# Editing a minibinder against ribonuclease VapC

The starting design is a 94-residue minibinder that lays its second helix across ribonuclease VapC from Leifsonia and pairs a strand with the target's backbone.

Target sequence: MRAVVDTNVLITGLRAVPPEITEIAVSSISYAELEQGLVNPDVAPTVLAERRLHLLEIRRTFGRGLPFDDTAADYFGRVVEAVHAAGRSPRGRIADLMIAATARAHDAVVITHNTADFAGLERIVRVLPA

Starting design: MSEEFKELLRKETKEYAKEVIRQYPDFSLEIYMRPVKHFAHYYALRKTMEKSDEGTGFYRFPIPFDYEETEKELKELRKILKDIYEEIKEELKK

Computed backbone of the complex, before any changes:
Amino acid sequence: MRAVVDTNVLITGLRAVPPEITEIAVSSISYAELEQGLVNPDVAPTVLAERRLHLLEIRRTFGRGLPFDDTAADYFGRVVEAVHAAGRSPRGRIADLMIAATARAHDAVVITHNTADFAGLERIVRVLPA
Amino acid sequence: MSEEFKELLRKETKEYAKEVIRQYPDFSLEIYMRPVKHFAHYYALRKTMEKSDEGTGFYRFPIPFDYEETEKELKELRKILKDIYEEIKEELKK
Repeated sequence: MRAVVDTNVLITGLRAVPPEITEIAVSSISYAELEQGLVNPDVAPTVLAERRLHLLEIRRTFGRGLPFDDTAADYFGRVVEAVHAAGRSPRGRIADLMIAATARAHDAVVITHNTADFAGLERIVRVLPA
Repeated sequence: MSEEFKELLRKETKEYAKEVIRQYPDFSLEIYMRPVKHFAHYYALRKTMEKSDEGTGFYRFPIPFDYEETEKELKELRKILKDIYEEIKEELKK
């Protein structure tokens, strides 16, 4: 089974991979979130430097991320519809929703430390705890 | 570990080491070594993965991932990073 890891899993690391997962990828959206964390003026310079080295190793490991393409954009509409149907707002979680749409476009599950971040999407994308 | 990878590590850690040494002269090695877990973790993961198809972005696990076993294999990496730190610290003296 294919999986896309969410951004928090990349930050904390993969301690174990579920045995049913035979392939993994990273979304370009996760890379965008990690790059955003490098330019935060409220973070100490040594922490920013550590984040830069961390991102270097992530990129060396996974290379380029899965692009957010037109297929993912089509699924994103369904993802946002499901969020609204669950009585939630997509604001403040657009990146997670774009990652979910990307995973669905590749017939992949999402691996996350916090499945609650993807609540309401069960009919669109499968989510596994990390 | 290849000399090519060691040279890349030196290049990528050079500015980080300089900043840490300047800001934390009494504790610079301890702070510099904090990201070693990131190197060890993703180095281990890379050794167990291969591309499933060029252009897809997915990677396969033909060998089961074992973070603990691979972390033990990366003790040499910690030594290499420390040696790089000492080289840069000497460069900063003059």

Along that helix, binder Arg34 and Arg46 form salt bridges with target Glu50 and Glu57, while binder Tyr42 and Leu45 meet target Phe62. In the strand, binder Tyr59 and Phe61 hydrogen-bond to target Ile24 and Thr22. All structures and binding outcomes here are computational estimates, and none has been measured.

## E12K and Y16F

Problem: What do E12K and Y16F, both in the binder's first helix, do?

Solution: Computed binding goes down, so the start remains the baseline. Binder Tyr16 originally rests on target Leu53, while Glu12 has no lasting partner. The candidate cannot be placed reliably, so contacts cannot separate the charge reversal from the lost hydroxyl.

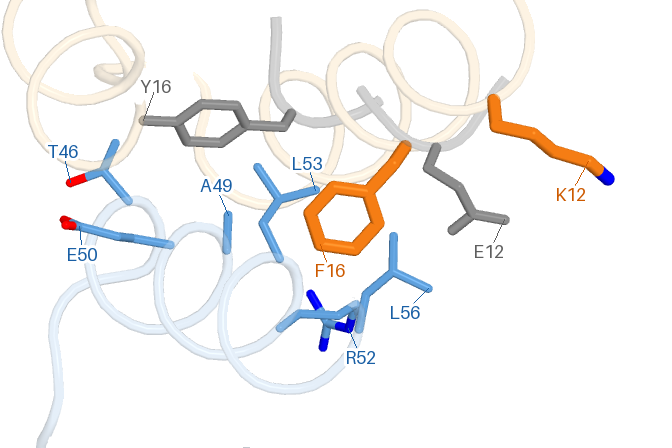
Y16F and E12K are overlaid on the earlier pose near target Arg52 and Leu53, with old side chains gray, new ones orange and target residues blue. The close-ups each come from a single predicted structure, whose polar contacts are dashed; the description keeps to bonds found in a majority of the models.

## I31Q and Y42F

Problem: How does the second helix take I31Q with Y42F?

Solution: The candidate ranks higher and becomes the baseline. Binder Gln31 hydrogen-bonds to target Thr46, where isoleucine had no steady contact. Binder Phe42 gives up tyrosine's hydrogen bond to the target's Leu10 backbone and settles among Val9, Leu10, Gly13, Leu14 and Phe62. Either the new polar bond or this nonpolar fit could be responsible.

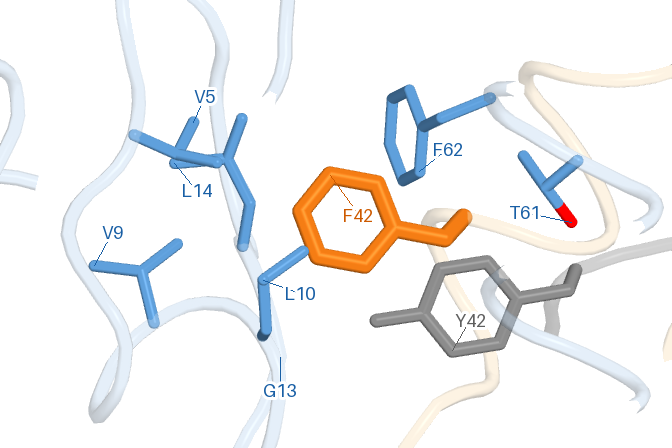
Y42F is shown among target Val9, Leu10, Leu14 and Phe62.

## Y59G

Problem: What happens when Y59G removes a side chain from the second strand?

Solution: The modelled interaction gets much stronger, and the edit is kept. Binder Gly59 loses the ring's contact with target Phe62 but retains the backbone bond to Ile24. The binder shifts, bringing its Val20 and Tyr24 onto target Leu53. Perhaps the ring was obstructing a better overall fit.

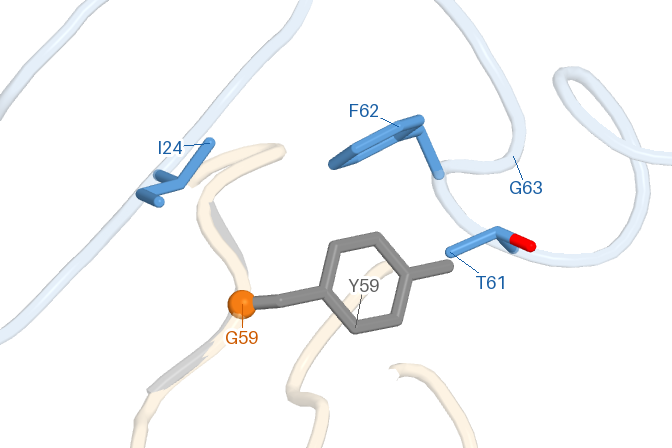
Y59G is shown beside target Ile24 and Phe62.

## D26M and L45N

Problem: Where does a candidate with D26M in a loop and L45N in the second helix rank?

Solution: Far lower, so the baseline stands. Binder residue 26 only grazes target Thr46 either way. Binder Leu45 sits against target Thr61 and Phe62, whereas Asn45 merely brushes Leu14 and Thr61. An amide probably suits this nonpolar patch poorly, though neither edit is isolated.

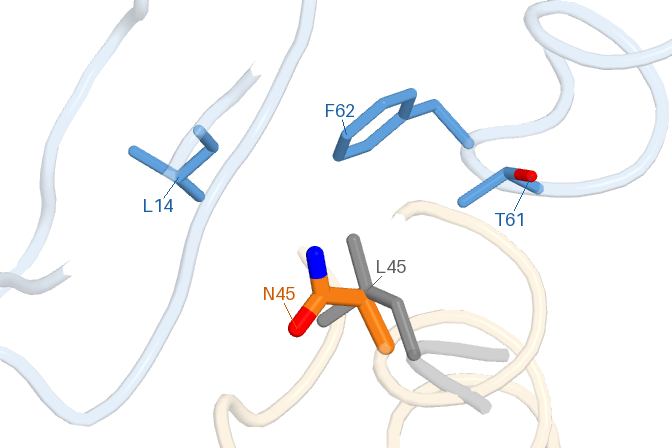
L45N appears with target Leu14, Thr61 and Phe62.

## F27I and L45D

Problem: What follows from pairing the loop edit F27I with L45D?

Solution: Computed binding drops steeply, and both edits are discarded. In the baseline, binder Phe27 spans target Thr46, Ala49, Glu50 and Leu53. The candidate has no dependable placement. Losing that broad ring or burying a charge at binder position 45 could each be costly.

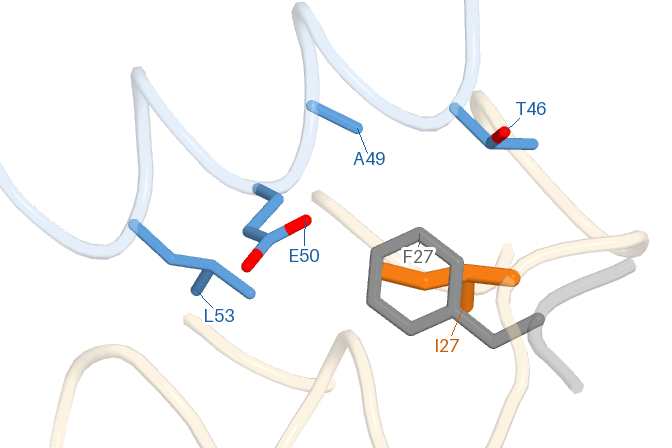
F27I appears with target Thr46, Ala49, Glu50 and Leu53.

## D26E

Problem: Does D26E, which lengthens a loop side chain by one carbon, matter?

Solution: It does: the candidate ranks far lower and is dropped. Binder Glu26 presses on target Thr46, which aspartate only grazed, but binder Val20 and Tyr24 lose target Leu53. The closer local contact may come at the expense of hydrophobic packing nearby.

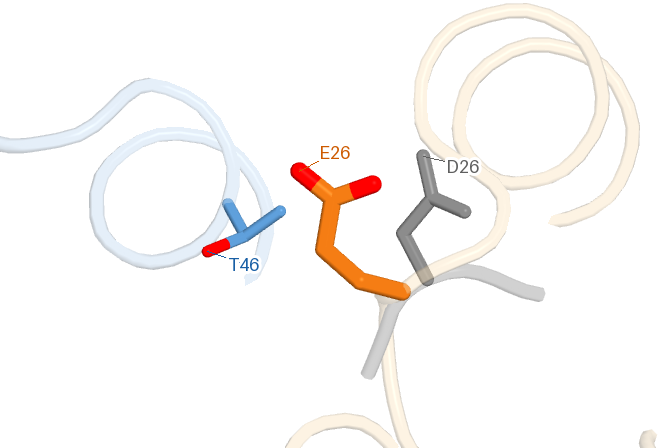
D26E is drawn next to target Thr46.

## G59D and F65Y

Problem: How do G59D in the strand and F65Y in the following loop fare?

Solution: The modelled interaction gets much weaker, and neither is kept. Binder Asp59 retains the backbone bond to target Ile24, and binder residue 65 stays peripheral. Binder Pro35, Phe42 and Leu45 each lose some packing. A side chain at 59 may unsettle the fit, although F65Y could contribute.

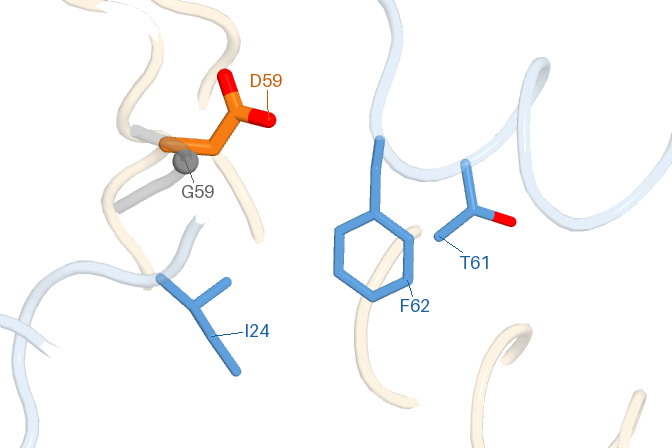
G59D is drawn with target Ile24, Thr61 and Phe62.

## Q31R and G59K

Problem: What comes of adding positive charge through Q31R and G59K?

Solution: Computed binding falls sharply, leaving the baseline in place. There, binder Gln31 hydrogen-bonds to target Thr46 and Glu50, and binder Gly59 pairs with target Ile24. Long charged side chains may crowd either site, but the candidate's position is too uncertain to tell.

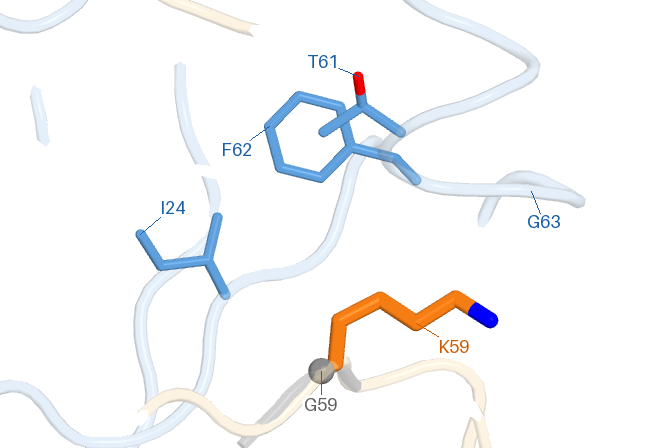
G59K is shown near target Ile24, Phe62 and Gly63.

## Q31A and Y67W

Problem: What is the effect of Q31A together with Y67W in the third helix?

Solution: The pair ranks far lower and is set aside. Alanine cannot reproduce binder Gln31's side-chain hydrogen bonds, and tryptophan adds bulk where binder Tyr67 leans on target Arg15. No trustworthy pose emerges to distinguish these explanations.

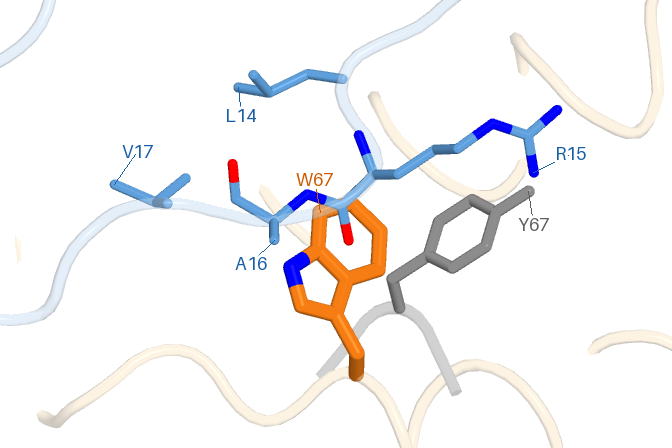
Y67W is shown near target Leu14, Arg15 and Val17.

## F58Y

Problem: What does F58Y do in the loop before the second strand?

Solution: Computed binding is about unchanged, and the baseline stays. Binder Tyr58 still covers target Arg2, Glu23, Ile24, Ala25 and Leu66, but loses Val4, His106 and Ala108. Either ring seems able to supply the main packing.

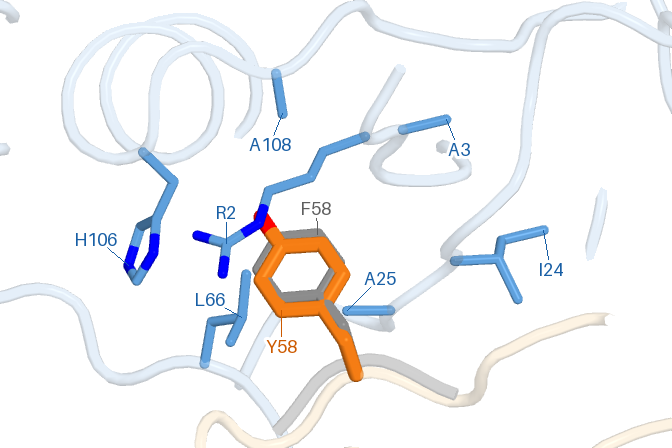
F58Y appears among target Arg2, Ile24, Leu66 and His106.

## F58Y and P62L

Problem: What if F58Y comes with P62L, in the loop after that strand?

Solution: Computed binding goes up, making this the new baseline. Binder Tyr58 now hydrogen-bonds to target His106, and binder His38 gains a bond to the target's Leu10 backbone. Neither proline nor leucine at binder position 62 makes steady contact. Since F58Y alone is neutral, P62L appears to help indirectly, perhaps by freeing the backbone, and possibly only alongside tyrosine.

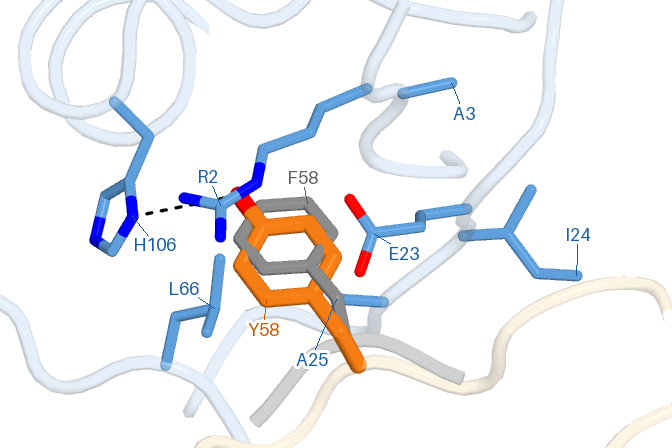
F58Y is drawn with target Glu23, Leu66 and His106.

## Q31M

Problem: How does Q31M, exchanging an amide for a thioether, compare?

Solution: The modelled interaction weakens greatly, so glutamine stays. Binder Met31 touches target Thr46 but loses the hydrogen bond to it and the contact with Glu50. Binder His38 also loses its bond to target Leu10. This single edit suggests that position 31 needs polarity as well as reach.

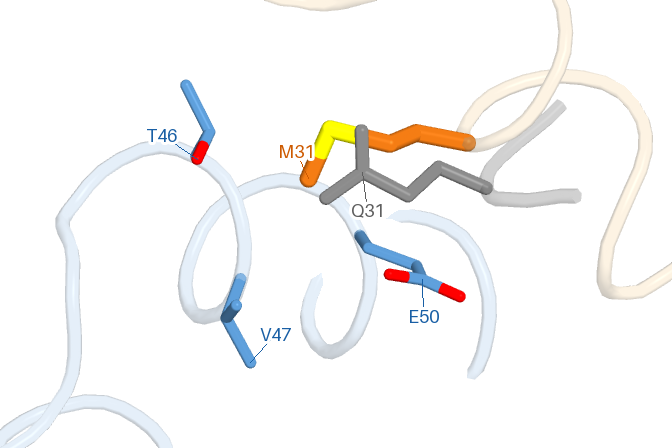
Q31M is shown beside target Thr46, Val47 and Glu50.

## F39S and F65K

Problem: Where do F39S in the second helix and F65K in a loop leave the design?

Solution: It ranks far lower, and the baseline holds. Binder Phe39 lies against target Glu57, which serine hardly reaches, and binder Lys65 loses a faint contact with target Leu14. The binder adopts a different pose, possibly because the ring at 39 helped seat the helix.

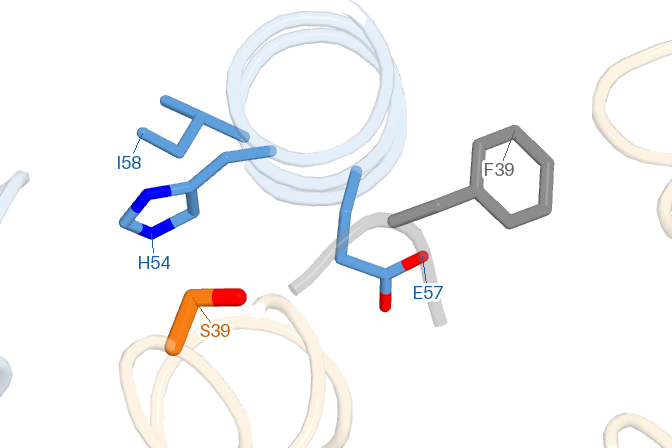
F39S is shown near target His54, Glu57 and Ile58, with the old binder laid onto the new pose.

## H38N and T48L

Problem: How does the second helix respond to H38N and T48L?

Solution: Computed binding goes far down, and neither edit carries forward. Binder His38 bonds to the target's Leu10 backbone and nestles against His54 and Ile58, while binder Thr48 has no regular partner. Asparagine may be too small for both of histidine's roles, but with the pose unresolved, the cause remains open.

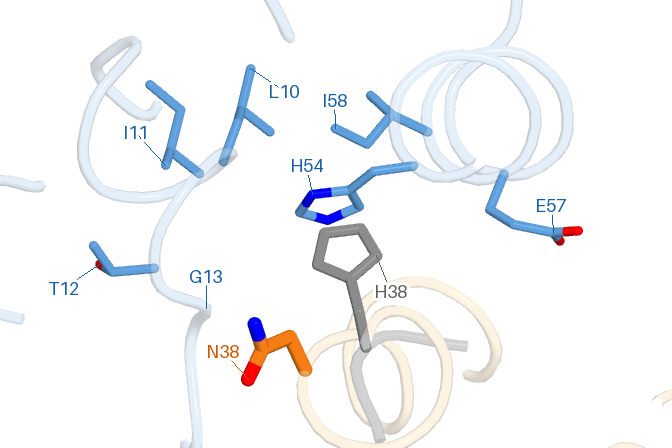
H38N appears among target Leu10, His54 and Ile58.

## F42L and G57D

Problem: What results from F42L in the helix and G57D in a loop?

Solution: The modelled interaction is much weaker, so both are dropped. Binder Phe42 fills the space by target Leu10, Gly13, Thr61 and Phe62, and binder Gly57 skims the surface around target Leu66. The candidate finds no reliable seat. Leucine may underfill the first site, or aspartate may crowd the second.

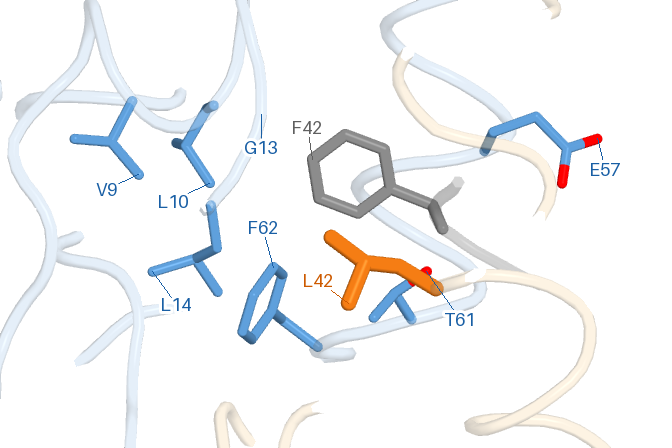
F42L is overlaid on the earlier pose near target Leu10, Gly13 and Phe62.

## R34Q and F42Y

Problem: What happens when R34Q accompanies F42Y in the second helix?

Solution: The ranking is about level, and the baseline is retained. Binder Gln34 loses arginine's salt bridge to target Glu50. Binder Tyr42 bonds to the target's Leu10 backbone, while binder His38 stops doing so. The edits may each be mild, or they may offset one another.

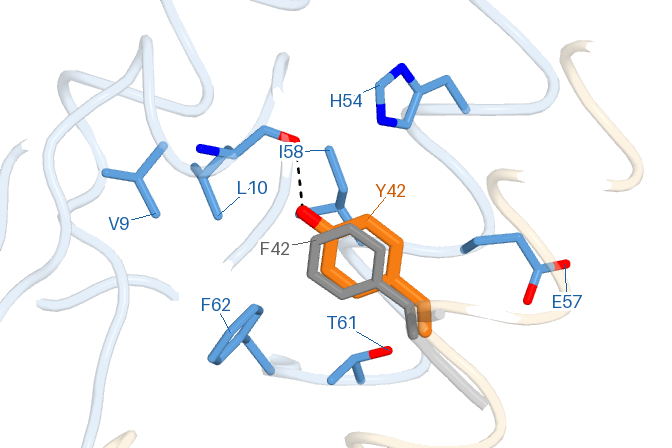
F42Y is drawn among target Leu10, Glu57, Ile58 and Phe62.

## Q31I and Y58F

Problem: What does restoring two starting residues, through Q31I and Y58F, do?

Solution: Computed binding declines steeply, and the baseline stays. Binder Ile31 loses target Thr46 and Glu50, binder Phe58 touches target His106 without a hydrogen bond, and the pose shifts. The Q31M result makes position 31 a likely cause, though Y58F may share the cost.

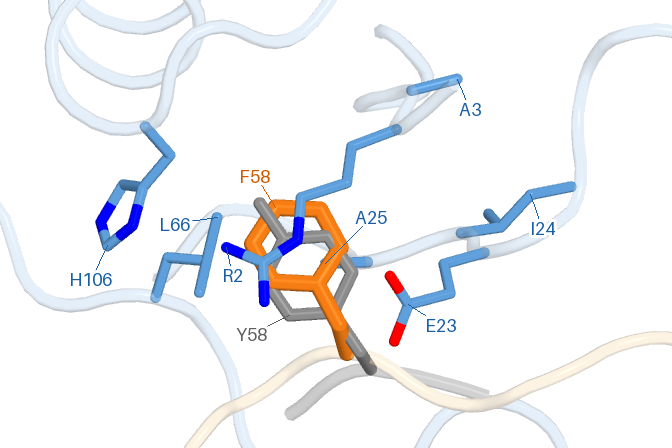
Y58F is shown with target Arg2, Ile24, Leu66 and His106.

## The final design and what the target wants

The best design carries I31Q, Y42F, F58Y, Y59G and P62L, and ranks far above the start in computed binding.

Final sequence: MSEEFKELLRKETKEYAKEVIRQYPDFSLEQYMRPVKHFAHFYALRKTMEKSDEGTGYGRFLIPFDYEETEKELKELRKILKDIYEEIKEELKK

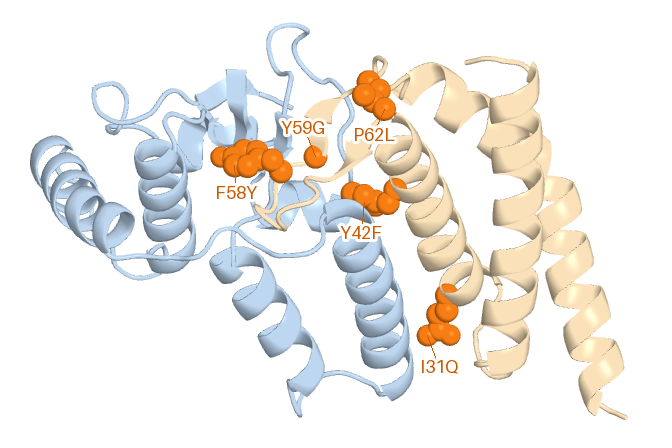
The final complex shows the target in pale blue, the binder in pale orange and the side chains changed from the start as orange spheres.

The predictions favor a binder helix that offers glutamine at 31 to target Thr46, histidine at 38 to the target's Leu10 backbone, and an aromatic ring at 42 with leucine at 45 to the patch around target Leu14, Thr61 and Phe62. Binder Phe39 and Arg46 engage target Glu57, while binder Val20, Tyr24 and Phe27 supply hydrophobic cover for target Leu53.

Around the binder's strand, they favor an aromatic ring at 58, glycine at 59, backbone pairing through 59 and 61, and leucine at 62 alongside Tyr58. They disfavor glutamate at 26 and methionine at 31. On the less certain evidence of paired edits, they also argue against polar residues at 45, charges at 57 or 59, and smaller replacements for the rings at 27, 38, 39 and 42.